# Tuning a nanobody against an Icd-like protein

The target, host cell division inhibitor Icd-like protein from Alphaproteobacteria (possibly one domain of it): MSRIPVKPFLITKDEQGMFRLTVRVTRFNSQNYPLVTATLQDETFKTMAATRAFAREFFGAEPGQYATK

The starting nanobody: EVQLQESGGGLVQAGGSLRLSCAASGRTISSLLVGWFRQAPGKEREFVAEILGFSSDTYYADSVKGRFTISRDNAKNTVYLQMNSLKPEDTAVYYCAAYYPASLDYSYWGQGTQVTVSS

Modelled complex:
């Protein structure tokens, strides 16, 4: 069973055109299946760059750890 | 970069209660997952409880469900473990530990606080 976690920082756009950050934590059960907890953050952002800056400063995000879907 | 300091351990009679504290510094706990582990003499360290600093999600080992409650106070940058209905088998050194969401395992560890439950 492969242990390939989803990318931890999902960035999506709301209906108002604002960016949102969802933090995804992956755990693996005793059979190596991924269990994902996703938490939408309260903050909103006007740009992708601002969203990524928040993830870097607040959650320690690194390049390659973002997803958009 | 994250430092963790446990406190609140001590001697308590079976059936009693104790609250452990884990004060974090260097980073806000609202960006971390924080948990408690314990290790009794001659045994492997075992998971007790975990809380996400950025949500209300909590997780518990089966052996403590219904008796222990993990909580957080982000303003004080502190995580708590409320231990009720204590049993002699809960006797152990309790460790606070933390990790970032992108990590696969706990990266930061406290030095531990002793809990002793007498019959």
């Amino acid at each position: 069973m492969s242990r390939i976690p989803v990318k931890p920082f999902l960035i999506t756009k709301d209906e108002q055109g604002m960016f949102r950050l969802t933090v995804r934590v992956t755990r693996f059960n005793s059979q190596n299946y991924p269990l994902v907890t996703a938490t939408l953050q309260d903050e909103t952002f006007k740009t992708m760059a601002a969203t990524r800056a928040f993830a870097r400063e607040f959650f320690g995000a690194e390049p390659g750890q973002y997803a958009t879907k | 970069e994250v430092q963790l300091q446990e406190s609140g351990g001590g001697l308590v009679q079976a059936g009693g209660s104790l609250r452990l504290s884990c004060a974090a510094s260097g980073r806000t706990i609202s960006s971390l997952l924080v948990g408690w582990f314990r290790q009794a003499p001659g045994k492997e360290r075992e998971f007790v409880a975990e809380i996400l600093g950025f949500s209300s999600d909590t997780y518990y080992a089966d052996s403590v469900k219904g008796r222990f409650t993990i909580s957080r106070d982000n303003a004080k940058n502190t995580v708590y473990l409320q231990m009720n209905s204590l049993k002699p088998e809960d006797t152990a050194v309790y460790y606070c530990a933390a990790y970032y969401p992108a990590s696969l395992d706990y990266s930061y560890w406290g030095q531990g606080t002793q809990v002793t439950v007498s019959s």

The nanobody sits across a helix carrying target F58 and F59 and strands carrying target V23, V25, R27, T37 and T39. Its CDR1 loop meets mainly the helix, CDR2 mainly the strands, and CDR3 reaches from target F59 to P8 and F9.

Every structure and binding effect here is computed, not measured. Numbering runs sequentially along each chain, without an antibody scheme. Mutations are always in the binder, and each design is compared with the parent, the best design so far.

## CDR1 and the helix

Q: Is S30->E/D57->E likely to harm binding?

A: No, it is likely neutral. Binder position 30 only grazes target F58 and F59 as either residue, and position 57 loses its faint contact with target T37 and T39. Neither glutamate finds a partner, and the parent stays.

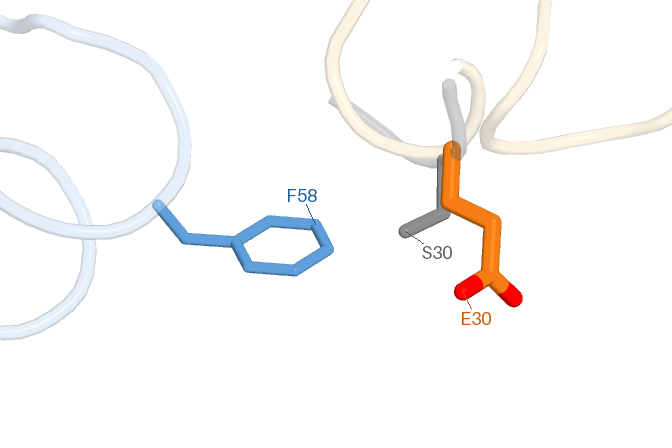
S30->E near target F58, with the old side chain gray, the new one orange and target residues blue. In every panel, a dashed line is a polar contact in that particular model; some don't hold up in repeat predictions, and the text doesn't count them.

Q: What would you expect from S31->T/Y100->P?

A: Expect weaker binding, probably. In the parent, binder S31 hydrogen-bonds to the backbone of target F58 and rests against F58 and F59, while binder Y100 also leans on F59. The variant cannot be placed reliably. Proline removes a ring and constrains the loop, and threonine adds a branch, so either could be responsible.

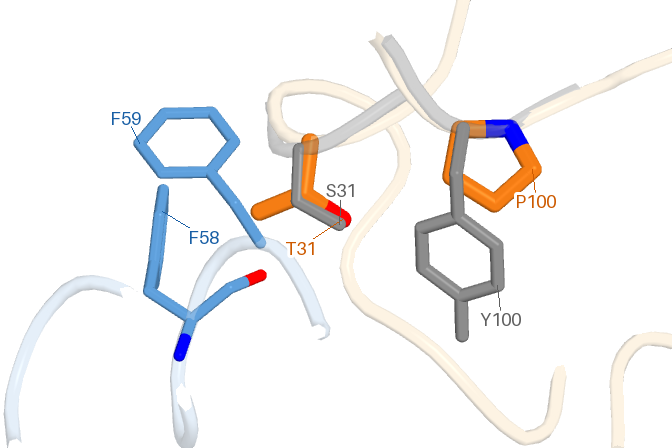
S31->T/Y100->P laid onto the parent's pose, beside target F58 and F59.

Q: Is the nanobody a worse binder after S30->R/L33->I?

A: No, it is predicted to bind better. Binder R30 lies against target F58, which serine hardly reached. Binder I33 touches target V25 less than leucine did, and binder A102 leaves target P8. Arginine's long chain may suit the aromatic surface, but the mutations share the credit, and both carry forward.

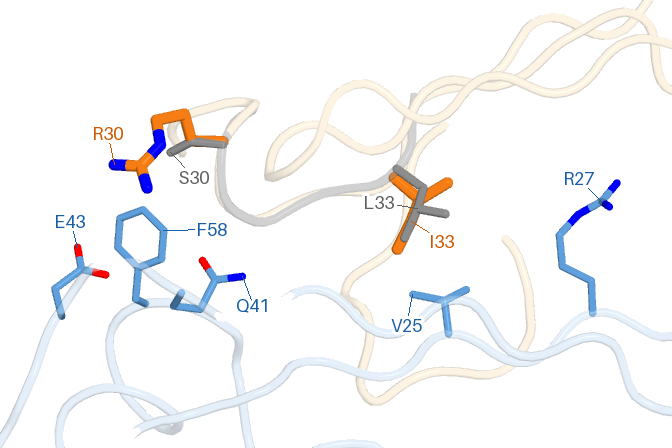
S30->R/L33->I with target V25, R27, Q41, E43 and F58.

## CDR3 and its neighbors

Q: Would A102->M bind better or worse than the parent?

A: Worse, by prediction. Binder A102 sits against target F9, and its backbone hydrogen-bonds to target Q65. With methionine, the binding mode becomes uncertain. There may be too little room for a long side chain, and alanine stays.

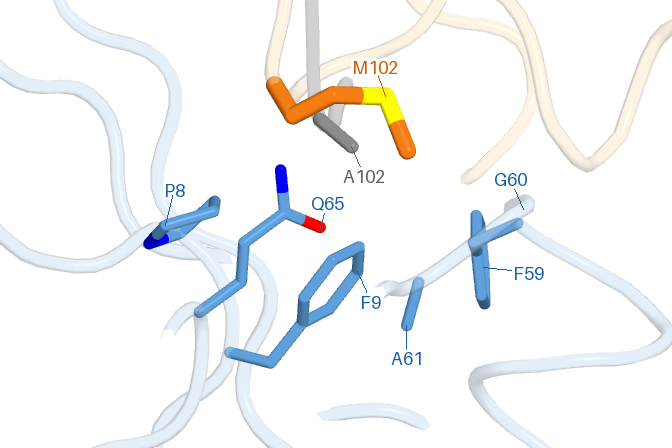
A102->M among target P8, F9, F59, G60, A61 and Q65.

Q: Is Y99->K likely to strengthen binding?

A: Yes, likely by a large margin. Binder Y99 only brushes target V25, and lysine makes no lasting contact, so the position's own contacts don't explain the gain. Elsewhere, binder R27 adds a hydrogen bond to the backbone of target F58, and binder A102 returns to target P8. Perhaps the loops settle better without the ring. This becomes the parent.

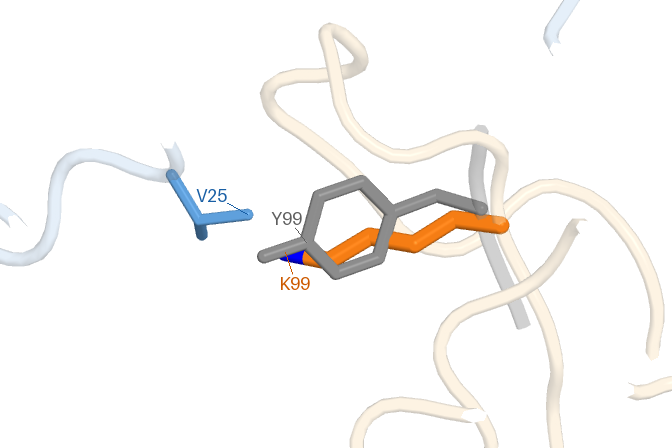
Y99->K near target V25.

Q: A basic question: what does R30->L/S31->R do to affinity?

A: It sharply reduces predicted affinity. In this parent, binder R30 forms a salt bridge with target E43 and lies against F58; leucine does neither. Binder R31 takes over the bridge and bonds to target Q41, but loses serine's hydrogen bond to the F58 backbone. Binder T28 also leaves F58. The new polar contacts apparently cannot offset a disturbed fit against the helix.

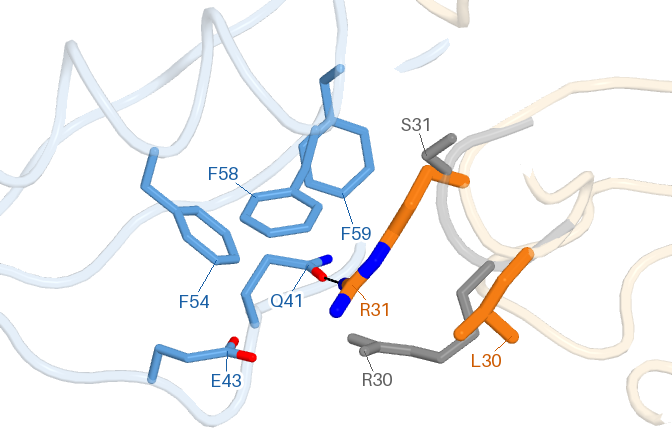
R30->L/S31->R with target Q41, E43, F54, F58 and F59.

Q: Is D105->R likely to be harmful?

A: No, probably neutral. Neither side chain keeps any contact with the target, which plausibly explains why reversing the charge matters so little. The parent is unchanged.

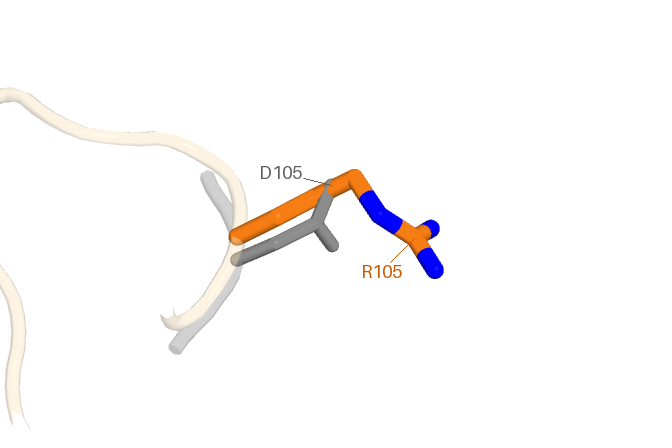
D105->R, with no target residue close enough to draw.

## The strands and the helix edge

Q: What should we expect if F54->L/D57->Q is applied?

A: Expect much weaker binding. Binder F54 nestles against target V23, V25 and F59. Leucine keeps V23 and F59 and reaches T39, but loses V25, while position 57 remains marginal. Binder L52 gains target T37, yet binder S55 leaves target T39 and binder R27 loses its bond to target F58. Leucine may fill this hydrophobic patch poorly, though glutamine could contribute.

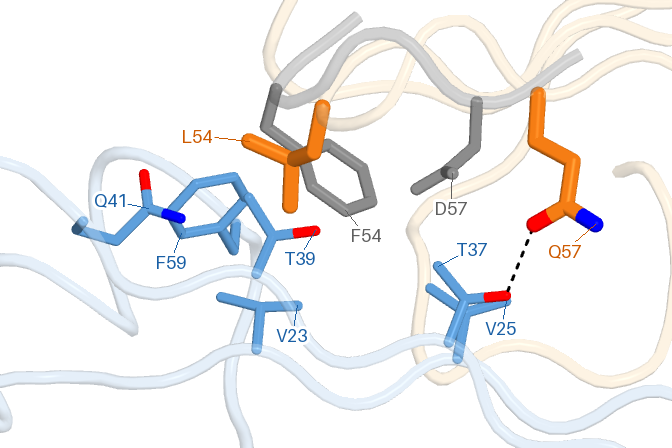
F54->L/D57->Q with target V23, V25, T37, T39, Q41 and F59.

Q: Does D57->S make a worse binder than the parent?

A: No, it is predicted to bind about the same. Aspartate skims target T37 and T39, and serine skims only T37. The charge here seems dispensable, but with no gain, the parent keeps D57.

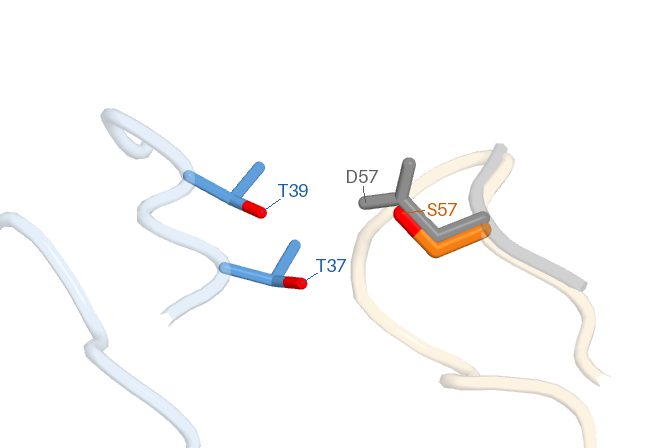
D57->S beside target T37 and T39.

Q: Would R30->S/Y100->F bind better or worse?

A: Neither; the computed result is about the same. Binder F100 covers target F59 and G60 just as tyrosine does, suggesting that the hydroxyl is optional. Binder S30 gives up the salt bridge to target E43 and most contact with F58. Unless phenylalanine compensates, R30 matters less than its contacts suggest. The parent stays.

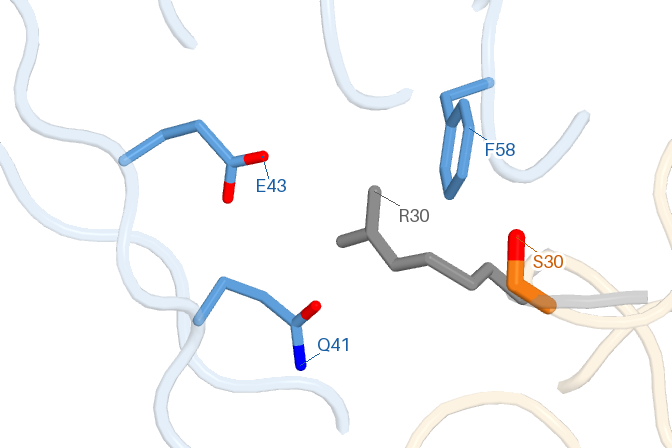
R30->S with target Q41, E43 and F58.

Q: Is E50->K likely to strengthen binding?

A: No, it probably weakens it greatly. Binder E50 forms a salt bridge with target R27, and the lysine variant has no dependable pose. The likely reason is that two positive charges now face each other where opposite charges paired.

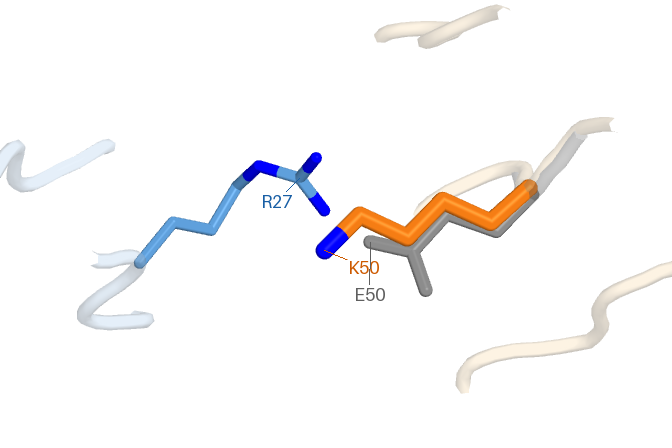
E50->K laid onto the parent's pose, beside target R27.

Q: What does T28->S/S55->G do to affinity?

A: It raises predicted affinity. Binder S28 still rests on target F58. Binder G55 mostly gives up serine's contact with target T39, while binder L52 gains T37. Glycine's flexibility may help CDR2 settle onto the strand, although neither mutation is tested alone. Both enter the parent.

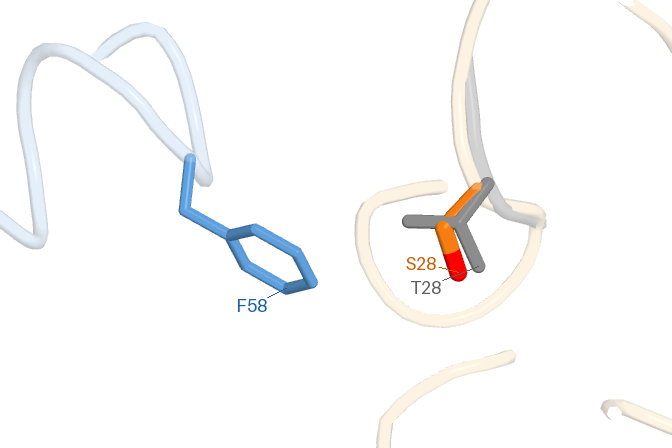
T28->S against target F58.

## Around target F58 and F59

Q: Is F54->Y/Y100->H likely to harm binding?

A: Yes, likely a great deal. Binder F54 contacts target V23, V25 and F59, with a backbone hydrogen bond to Q41, and binder Y100 covers target F59 and G60. The variant finds no convincing placement. Both new rings are more polar, and either might suit this greasy surface poorly.

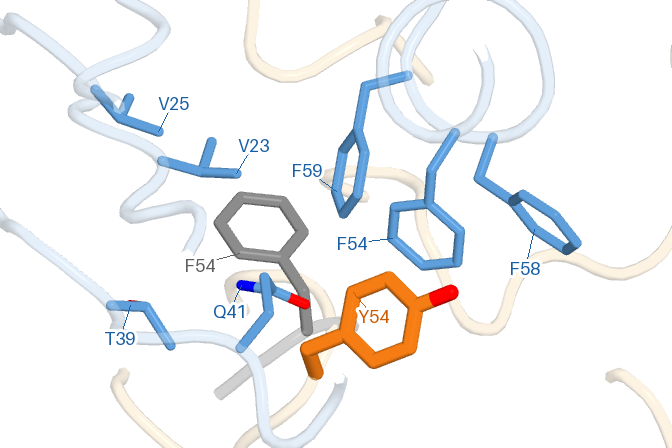
F54->Y with target V23, V25, T39, Q41, F54, F58 and F59.

Q: What would you expect from S31->A?

A: Expect roughly unchanged binding. Alanine stays against target F58 but loses the hydrogen bond to its backbone and the contact with F59. Since the threonine and arginine designs both fare worse, albeit with second mutations, small size may matter more than the hydroxyl. The parent keeps serine.

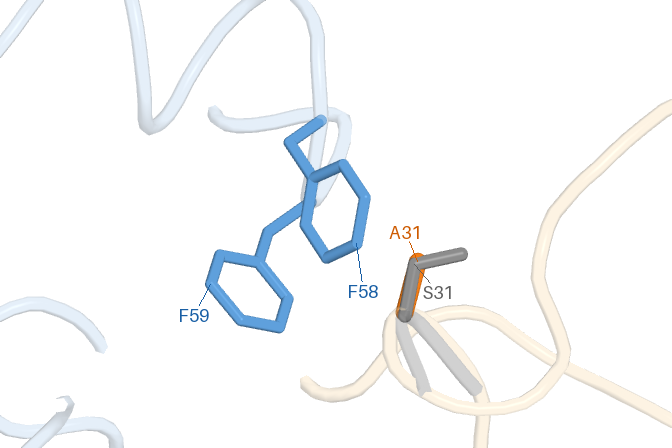
S31->A beside target F58 and F59.

Q: Is the nanobody a worse binder after F54->L/Y59->F?

A: Yes, it is predicted to bind far worse. Binder L54 again misses target V25, and it touches Q41 without the backbone hydrogen bond. Binder F59 still lies against target R27 but has no hydroxyl to bond with T37. Binder S28, R30 and D57 also lose contacts with target F58, Q41 and T37, respectively. Either mutation could be to blame.

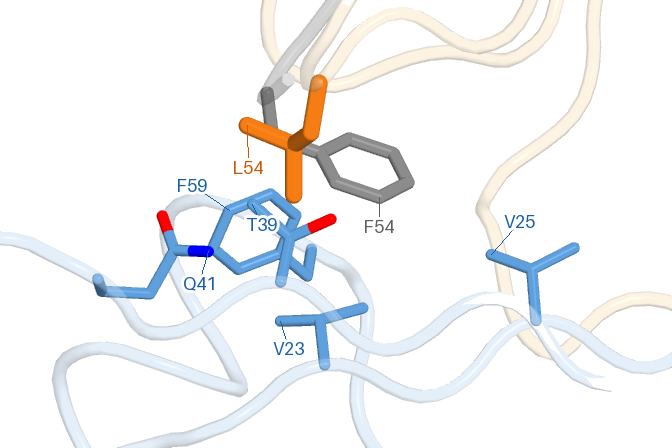
F54->L with target V23, V25, T39, Q41 and F59.

Q: Would R30->Y/F54->Y bind better or worse than the parent?

A: Much worse, by prediction. Binder Y30 keeps a hydrogen bond to target Q41 but loses E43 and F58, and binder S28 also leaves F58. Binder Y54 trades target V25 for T39 and loses its backbone bond to Q41. Every design replacing binder F54 does badly, which points to that position, though each carries a second mutation.

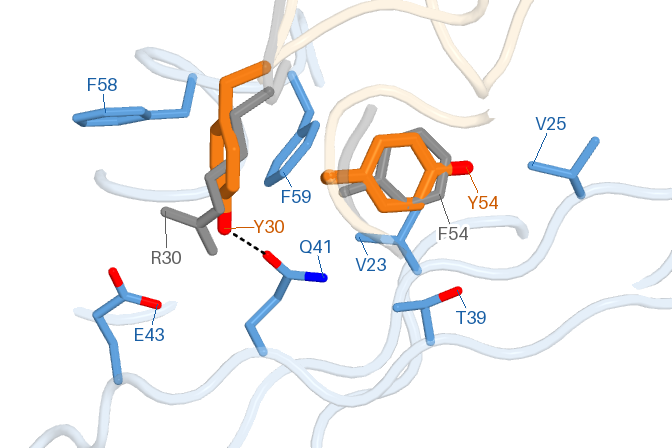
R30->Y/F54->Y with target V23, V25, T39, Q41, E43, F58 and F59.

## What this target wants

The best design carries T28->S/S30->R/L33->I/S55->G/Y99->K. Its modelled interface is confident, and it is predicted to bind far better than the starting nanobody.

Its sequence: EVQLQESGGGLVQAGGSLRLSCAASGRSIRSLIVGWFRQAPGKEREFVAEILGFGSDTYYADSVKGRFTISRDNAKNTVYLQMNSLKPEDTAVYYCAAKYPASLDYSYWGQGTQVTVSS

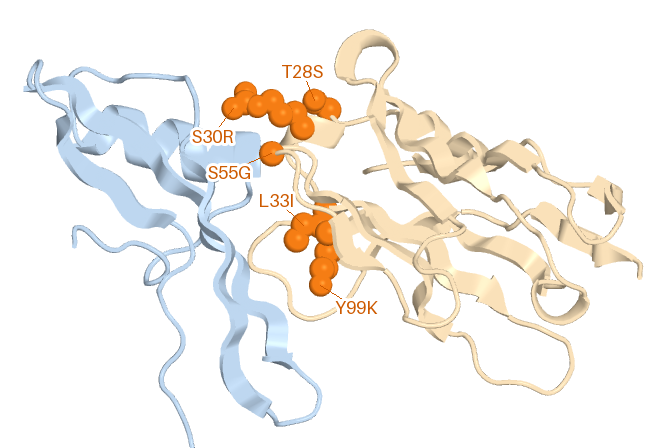
The final complex, with the target pale blue, the binder pale orange and changed side chains as orange spheres.

The predictions favor a hydrophobic center: phenylalanine at binder 54 against target V23, V25 and F59, supported by binder I33, P101 and a tyrosine or phenylalanine at 100. On the strands, they favor an acidic side chain at binder 50 for target R27, with binder Y59 beside it bonding to target T37.

Along the helix, the favored design has binder R27 bonding to the target backbone and small residues at binder 28 and 31. Binder R30 reaches target Q41, E43 and F58, although it may be replaceable. Lysine is strongly preferred to tyrosine at binder 99, apparently indirectly, and glycine at 55 works alongside S28. Binder 57 and 105 look tolerant.

The predictions argue against a positive charge at binder 50 and a long side chain at 102. On the evidence of paired mutations, they also discourage leucine or tyrosine at binder 54, bulk at 31, and proline or histidine at 100.